Antibody Fv variants against a Bacteroides DUF3127 domain-containing protein

The target is a DUF3127 domain-containing protein from Bacteroides, possibly one domain of it, with the sequence: MIYWIFHILIRQPHPKKNLFKYITMKCETEGKILVELPATSGISKNGKEWEKREFVIETNERYHSKMRFAMYSFDGPIENPPRIGDTVKVAFTVEAREYKNNWYNEVKAHRIELVTSK

Its site combines strands and adjoining loops, and is addressed by this starting antibody Fv: VH: EVQLVQSGAEVKKPGSSVKVSCKASGGNFSSYIFSWVRQAPGQGLEWMGGIEGILGTTNYAQKFQGRVTITADESTSTAYMELSSLRSEDTAVYYCARAAWFNRQYLASWGQGTLVTVSS VL: NFMLTQPHSVSESPGKTVTISCTRSSGSIGDNYVYWYQQRPGSAPTTVIYRNDKRPSGVPDRFSGSIDSSSNSASLTISGLKTEDEADYYCQSYDDSINYYVFGGGTKLTVL

Computed backbone of the complex, before any changes:
Amino acid sequence: MIYWIFHILIRQPHPKKNLFKYITMKCETEGKILVELPATSGISKNGKEWEKREFVIETNERYHSKMRFAMYSFDGPIENPPRIGDTVKVAFTVEAREYKNNWYNEVKAHRIELVTSK
Amino acid sequence: EVQLVQSGAEVKKPGSSVKVSCKASGGNFSSYIFSWVRQAPGQGLEWMGGIEGILGTTNYAQKFQGRVTITADESTSTAYMELSSLRSEDTAVYYCARAAWFNRQYLASWGQGTLVTVSS
Amino acid sequence: NFMLTQPHSVSESPGKTVTISCTRSSGSIGDNYVYWYQQRPGSAPTTVIYRNDKRPSGVPDRFSGSIDSSSNSASLTISGLKTEDEADYYCQSYDDSINYYVFGGGTKLTVL
Repeated sequence: MIYWIFHILIRQPHPKKNLFKYITMKCETEGKILVELPATSGISKNGKEWEKREFVIETNERYHSKMRFAMYSFDGPIENPPRIGDTVKVAFTVEAREYKNNWYNEVKAHRIELVTSK
Repeated sequence: EVQLVQSGAEVKKPGSSVKVSCKASGGNFSSYIFSWVRQAPGQGLEWMGGIEGILGTTNYAQKFQGRVTITADESTSTAYMELSSLRSEDTAVYYCARAAWFNRQYLASWGQGTLVTVSS
Repeated sequence: NFMLTQPHSVSESPGKTVTISCTRSSGSIGDNYVYWYQQRPGSAPTTVIYRNDKRPSGVPDRFSGSIDSSSNSASLTISGLKTEDEADYYCQSYDDSINYYVFGGGTKLTVL
């Protein structure tokens, strides 16, 4: 009886997993910009400028982990990109992409905020 | 290709509220800031406020502080603007406009506009 | 807070050149980029110049933008005027101190 009730509750409608449609993992971290990787840029088929910049941040968490992230602009160059040594708060998503039977994660920043000293 | 499609025209009485929608297609909703800009008949463009797609942080022009509420629904890629305590001088076309967060000074894409008429 | 002032109207003949000014009231015009939008009656604004002097794809090269630090102004220049250029034109900048978009009052261009 309990097994059936538990099984029915598990089978109740729940949100469809959005990993293959619109799932984004919304994350935030704070840290210091350590590395700026080479910038790339171009013109899309619709004639719109785009720019990609990549950085490595060292978080202020217990182990001082490093995270590489990308910034994208699709309507012109990136305004006011962070500089090495800046302390920033980064809001980002992680999406997996498949290429030649391998799965790769991309960490995409959507918001960067300079943290000022108190 | 980016399209911002707004809800249809509305006729409102003084003292009521209006809520206009702006559905975005193309691009990741979280990468953008959505602004609302109005234009009274024969007048210029006036920025009302905006919302970022990732965290929902809002910024309102001082003139509209307390009367305007801007919200977003990431699951439907839709931004909303609600204006309360309507007056006849609120009769205007209301535009949504979109800027990339890392190029946010540039209102690169505009909706078609929504006419709101406030009359007795 | 600053304002952007444009002439209310300008007119010129087809084939000629017109310049529309956008003067910043306080602070430097160079502190932030200037954007120019064209608006035809009943239509939404569309961009003709971004980042002071850049043209989006599809905008004819007869449209140009410039900045003049000495007069604290931006200018939109349209050469080889065509009747289809008849529209309202708005300059726009950004106030970093309050994170506001600032529009000029708009200029009605008539092509006679």

The site centres on target Met71 to Glu79 and Ala109 to Ile112. Numbering is sequential along each chain; residues marked heavy-chain or light-chain belong to the antibody. Nothing here is measured experimentally: all structures and outcomes are computational predictions.

1. The first step combines heavy-chain Phe102Leu and light-chain Tyr35Asp. The phenylalanine, in CDR-H3, rests against target Met71, Ile78 and Ala109 to Ile112 and shares a backbone hydrogen bond with Glu79, which the CDR-L1 tyrosine also hydrogen-bonds. The modelled interface deteriorates sharply, and the start remains the working design. No reliable pose is obtained. A smaller hydrophobic side chain and a new acid near target Glu79 could each contribute.

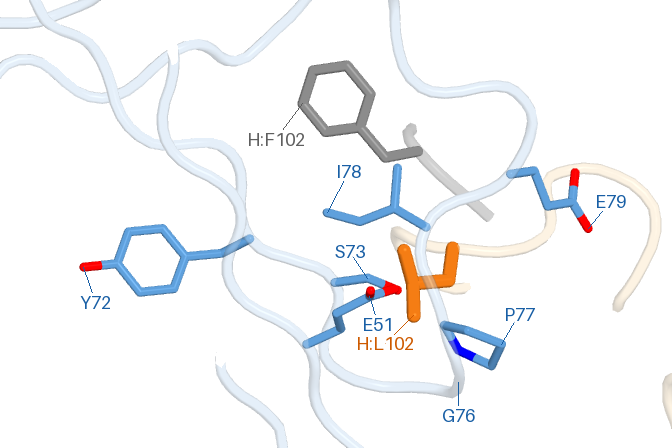
Heavy-chain Phe102Leu overlaid on the earlier pose near target Tyr72, Ile78 and Glu79, with the old side chain gray, the new one orange and target residues blue. These views use one predicted model apiece and draw its polar contacts as dashes; the text goes by what most predictions agree on, which may be fewer bonds.

2. Heavy-chain Glu52Asp shortens a CDR-H2 residue that lies against target Arg111 and forms a salt bridge with it. The result is a predicted loss. The variant cannot be placed with confidence, but since the charge is conserved, reach probably matters.

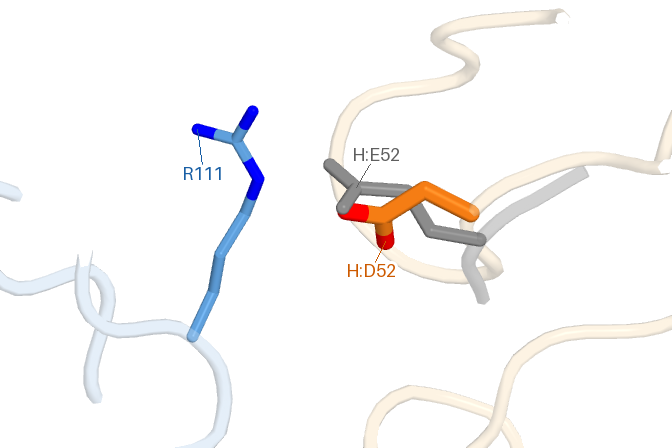
Heavy-chain Glu52Asp overlaid on the earlier pose beside target Arg111.

3. Heavy-chain Ala100Tyr and Arg104Asn alter CDR-H3 residues that only graze target Ser73 and Glu79, respectively. The pair is inferior by the score. Its binding geometry is uncertain; the ring may crowd the target loop, or removing a positive charge near its acids may be costly.

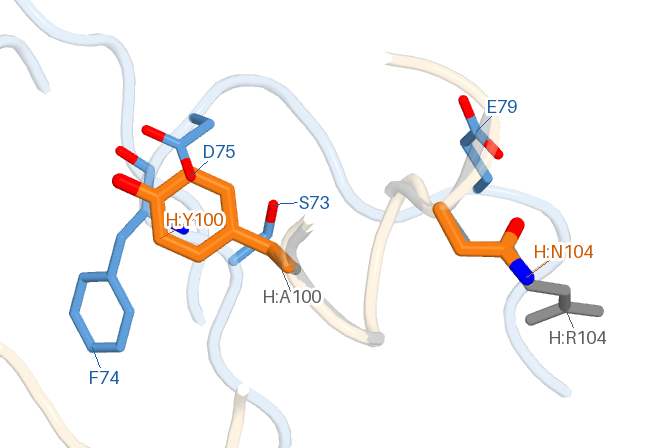
Heavy-chain Ala100Tyr and Arg104Asn overlaid on the earlier pose with target Ser73, Phe74, Asp75 and Glu79.

4. Heavy-chain Phe102Trp enlarges the ring lying against target Met71 and Ile78, while light-chain Tyr33Asn replaces a CDR-L1 residue that brushes Glu79. The modelled interface deteriorates. No dependable pose emerges. Tryptophan may be too large for this space, although its effect cannot be separated from the light-chain substitution.

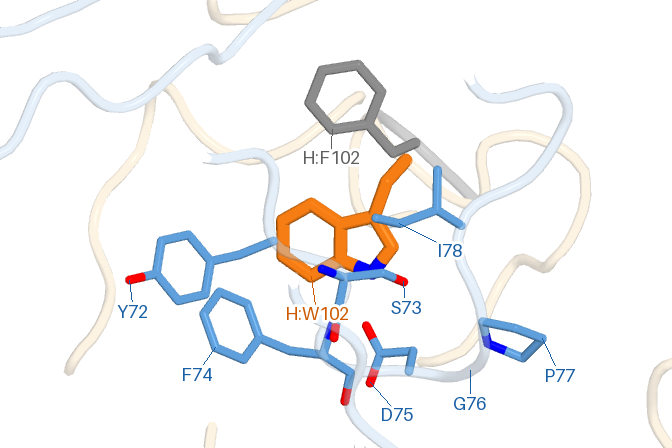
Heavy-chain Phe102Trp overlaid on the earlier pose along target Tyr72 to Ile78.

5. Heavy-chain Glu52Asp, at the salt bridge to target Arg111, is now paired with heavy-chain Ala108Arg, at a CDR-H3 contact with Asp75. A predicted loss follows. The pose is unresolved, and whatever attraction arginine might have for target Asp75 does not rescue the shortened acid.

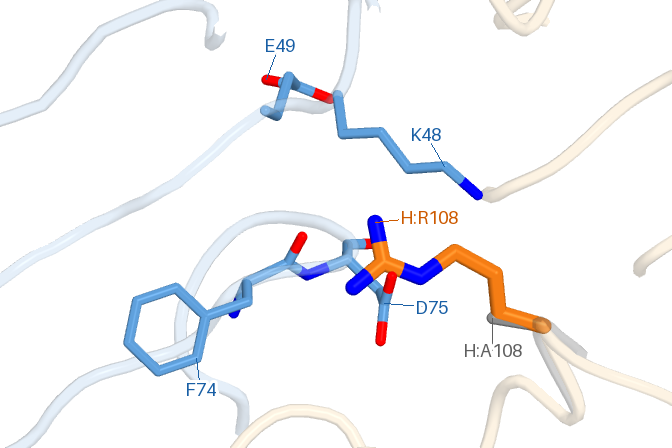
Heavy-chain Ala108Arg overlaid on the earlier pose near target Lys48, Glu49, Phe74 and Asp75.

6. Heavy-chain Tyr32Phe removes a hydroxyl from a CDR-H1 residue in marginal contact with target Phe74 and Asp75, and heavy-chain Phe102Asn replaces the ring beside Met71 and Ile78. This variant is far inferior by the score. It has no trustworthy pose. Exchanging a well-packed ring for a small polar amide is the likelier cause, though neither substitution is tested alone.

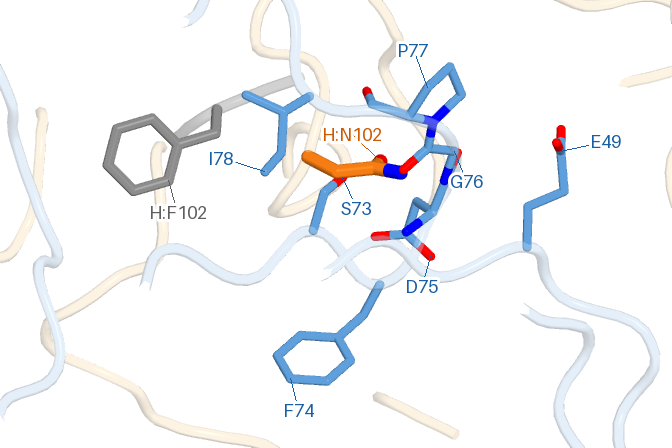
Heavy-chain Phe102Asn overlaid on the earlier pose with target Glu49 and Ser73 to Ile78.

7. In CDR-H3, heavy-chain Gln105Lys and Tyr106Arg replace a glutamine that skims target Glu79 and a tyrosine resting on Asp75. The score is essentially unchanged, and the working design stays. Lysine only grazes target Glu79 and Asn80, and arginine Asp75. Elsewhere, heavy-chain Asn103 changes hydrogen-bond partners and heavy-chain Ile54 reaches target Ala91. Neither new charge forms a salt bridge, which may explain the lack of benefit.

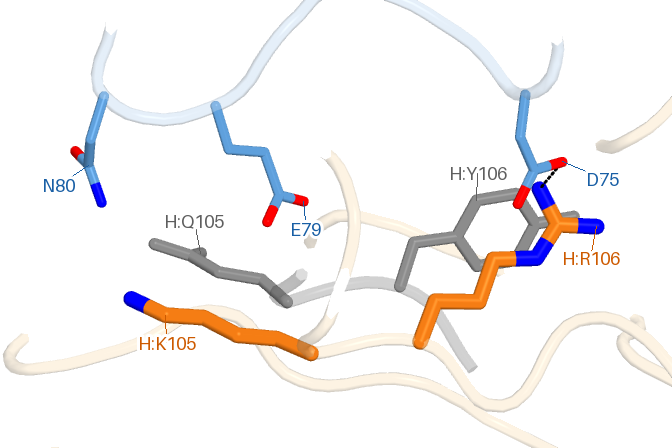
Heavy-chain Gln105Lys and Tyr106Arg with target Asp75, Glu79 and Asn80.

8. Heavy-chain Leu55Phe changes a CDR-H2 contact with target Arg111, and heavy-chain Ala100Glu lengthens the residue that just reaches Ser73. The modelled interface improves, and both substitutions enter the working design. The phenylalanine lies against target Lys26 and Ala91. The glutamate fits along Ser73 to Asp75, hydrogen-bonding to Ser73 and the backbone of Phe74 and Asp75; light-chain Arg51 also gains a hydrogen bond to the target Pro77 backbone. A carboxylate suits hydroxyl and backbone amide donors, which plausibly offsets its closeness to the negative Asp75, but either substitution may supply the gain.

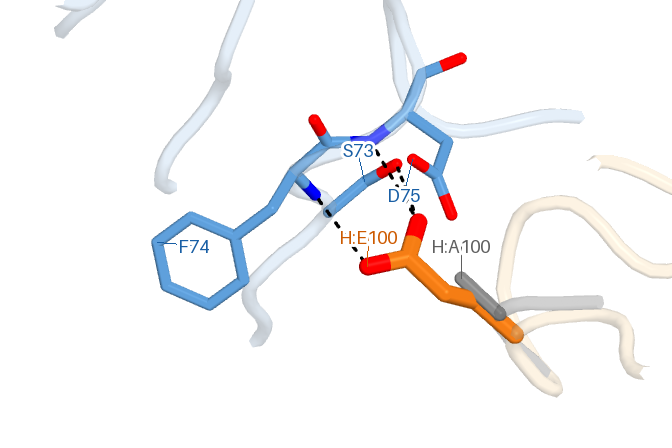
Heavy-chain Ala100Glu with target Ser73, Phe74 and Asp75.

9. Light-chain Arg51Phe replaces the CDR-L2 residue that leans on target Pro77 and hydrogen-bonds its backbone. The predicted loss is large. No reliable pose is available, but phenylalanine offers neither a side-chain donor nor a positive charge, and both probably suit this acidic loop.

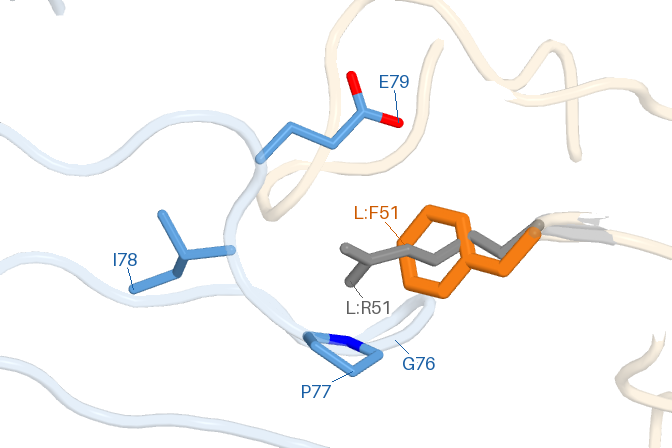
Light-chain Arg51Phe overlaid on the earlier pose beside target Gly76 to Glu79.

10. Heavy-chain Ser30Leu alters a CDR-H1 residue touching target His110. The variant is superior by the score and becomes the working design. Leucine keeps that contact, and heavy-chain Glu74, in the framework, gains a hydrogen bond to target Thr24. The larger nonpolar side chain may cover the histidine ring more fully.

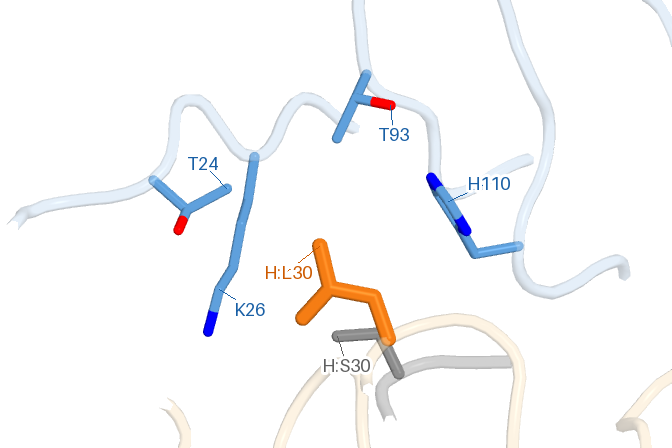
Heavy-chain Ser30Leu with target Thr24, Lys26, Thr93 and His110.

11. Heavy-chain Gln105Thr accompanies light-chain Ser57Tyr in CDR-L2. In the working design, the glutamine contacts target Glu79 and hydrogen-bonds it through its own backbone, while the serine touches Gly47 and hydrogen-bonds the Asn46 backbone. This step brings a predicted gain, and both substitutions are retained. Threonine preserves the Glu79 contacts and adds a side-chain hydrogen bond; tyrosine gives up the serine's bond but lies across Asn46 and Gly47. The added polar contact, the broader packing or both may be responsible.

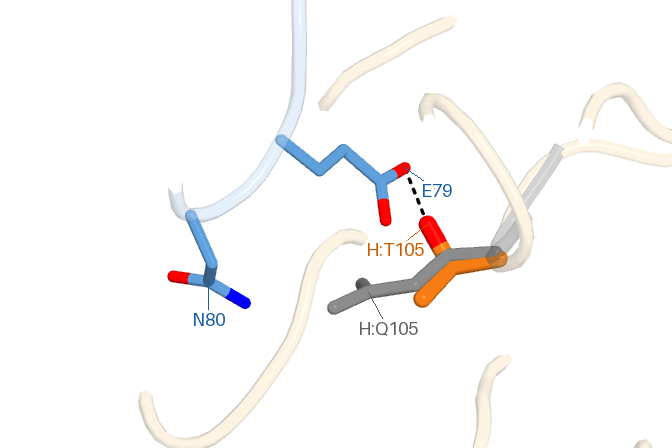
Heavy-chain Gln105Thr with target Glu79 and Asn80.

12. Heavy-chain Leu30Asn and Ile54Tyr are made together. The leucine touches target His110; the CDR-H2 isoleucine contacts Lys26, His110 and Arg111, with a hydrogen bond from its backbone to Lys26. The modelled interface deteriorates, and neither is kept. Yet those contacts persist, the asparagine backbone bonds to target Arg111, and tyrosine reaches Ala91 and bonds to the Cys27 and Phe92 backbone. Heavy-chain Phe55 shifts from target Lys26 to Arg111, and heavy-chain Trp101 loses target Ile112. The extra hydrogen bonds may not repay disturbed packing and the burial of polar groups.

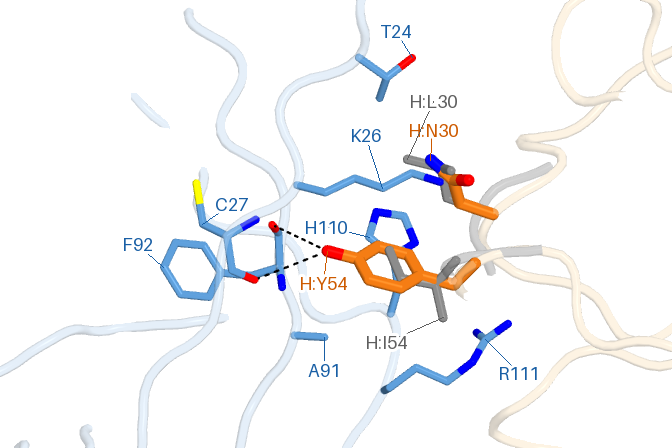
Heavy-chain Leu30Asn and Ile54Tyr with target Lys26, Cys27, Ala91, Phe92, His110 and Arg111.

13. Heavy-chain Thr105His changes a hydrogen-bond partner of target Glu79, and light-chain Tyr57Ser removes the ring over Asn46 and Gly47. By the score, the combination is inferior. Histidine makes the same kinds of contact as threonine, whereas serine touches only Gly47. Lost packing on Asn46 is a plausible reason, though histidine may also fit less well.

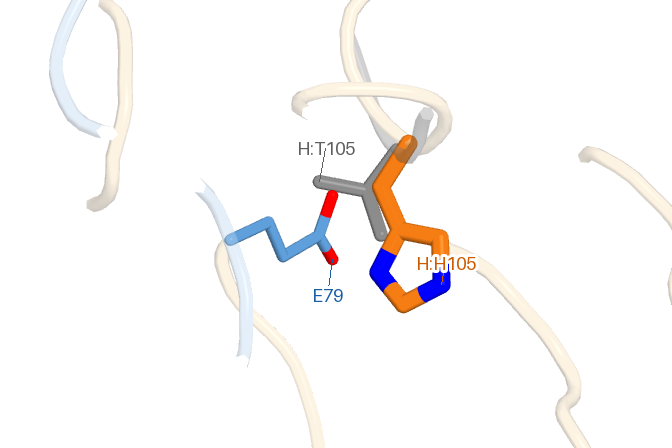
Heavy-chain Thr105His beside target Glu79.

14. Heavy-chain Phe102Arg, made alone, replaces the ring contacting target Met71, Ile78 and Ala109 to Ile112. The outcome is a predicted loss. Arginine retains Met71, Ile78 and the backbone bond to Glu79, touches Tyr72 and hydrogen-bonds the Tyr72 and His110 backbone, but no longer packs along Ala109 to Ile112. Neighbouring contacts also rearrange. Polar bonds appear to be a poor exchange for the ring in this largely nonpolar space.

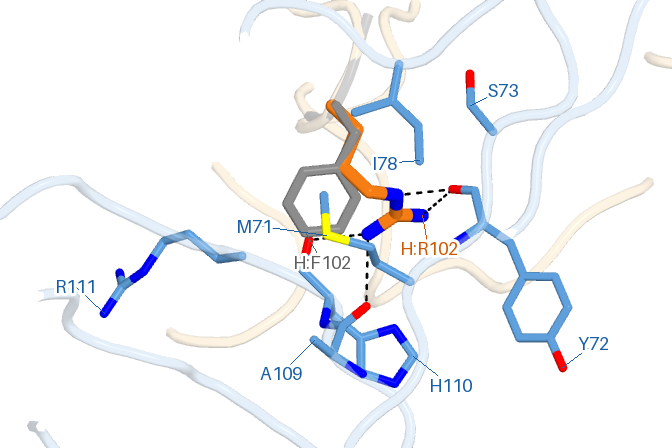
Heavy-chain Phe102Arg with target Met71, Tyr72, Ile78 and Ala109 to Arg111.

15. Heavy-chain Glu100Lys and Thr105Arg replace residues hydrogen-bonded to target Ser73 to Asp75 and to Glu79, respectively. The modelled interface deteriorates greatly. Arginine forms a salt bridge with Glu79, but lysine only grazes Phe74 and Asp75, and heavy-chain Glu52 and Ile54 lose packing on target Arg111. Loss of the glutamate's hydrogen bonds is a likely contributor, suggesting that this loop's donors matter more here than its negative charge.

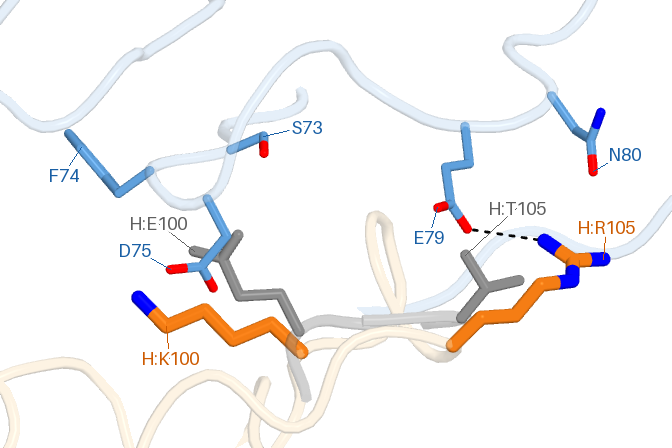
Heavy-chain Glu100Lys and Thr105Arg with target Ser73 to Asp75, Glu79 and Asn80.

The best design overall is that of step 11, far superior to the start by the score and with a confidently predicted interface. It carries heavy-chain Ser30Leu, Leu55Phe, Ala100Glu and Gln105Thr, and light-chain Ser57Tyr: VH: EVQLVQSGAEVKKPGSSVKVSCKASGGNFLSYIFSWVRQAPGQGLEWMGGIEGIFGTTNYAQKFQGRVTITADESTSTAYMELSSLRSEDTAVYYCARAEWFNRTYLASWGQGTLVTVSS VL: NFMLTQPHSVSESPGKTVTISCTRSSGSIGDNYVYWYQQRPGSAPTTVIYRNDKRPYGVPDRFSGSIDSSSNSASLTISGLKTEDEADYYCQSYDDSINYYVFGGGTKLTVL

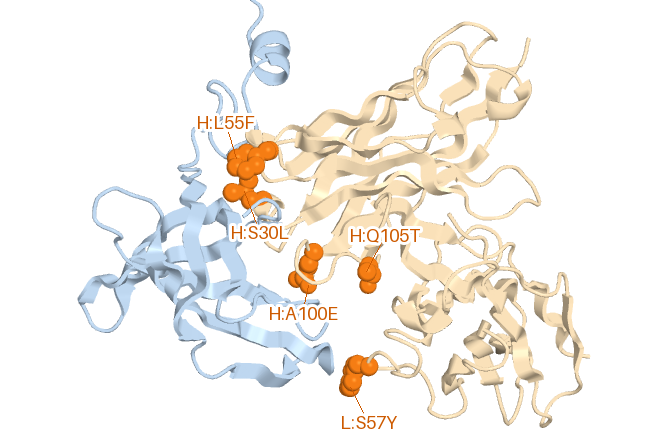
The whole final complex, with the target pale blue, the binder pale orange and side chains differing from the start as orange spheres.

The predictions favor phenylalanine at heavy-chain 102, between target Met71, Ile78 and the Ala109 to Ile112 strand. They also favor the full reach of heavy-chain Glu52 toward target Arg111, light-chain Arg51 at Pro77, and nonpolar heavy-chain Leu30 against His110. With support only from paired substitutions, they favor a hydrogen-bond acceptor, heavy-chain Glu100, at target Ser73 to Asp75; hydroxyls on heavy-chain Thr105 and light-chain Tyr35 for target Glu79; and aromatic rings at heavy-chain 55 and light-chain 57. They disfavor replacing heavy-chain Phe102 or light-chain Arg51, shortening heavy-chain Glu52, and trading packing for extra hydrogen bonds. Adding positive charge merely because a target acid lies nearby brings no predicted gain in these variants.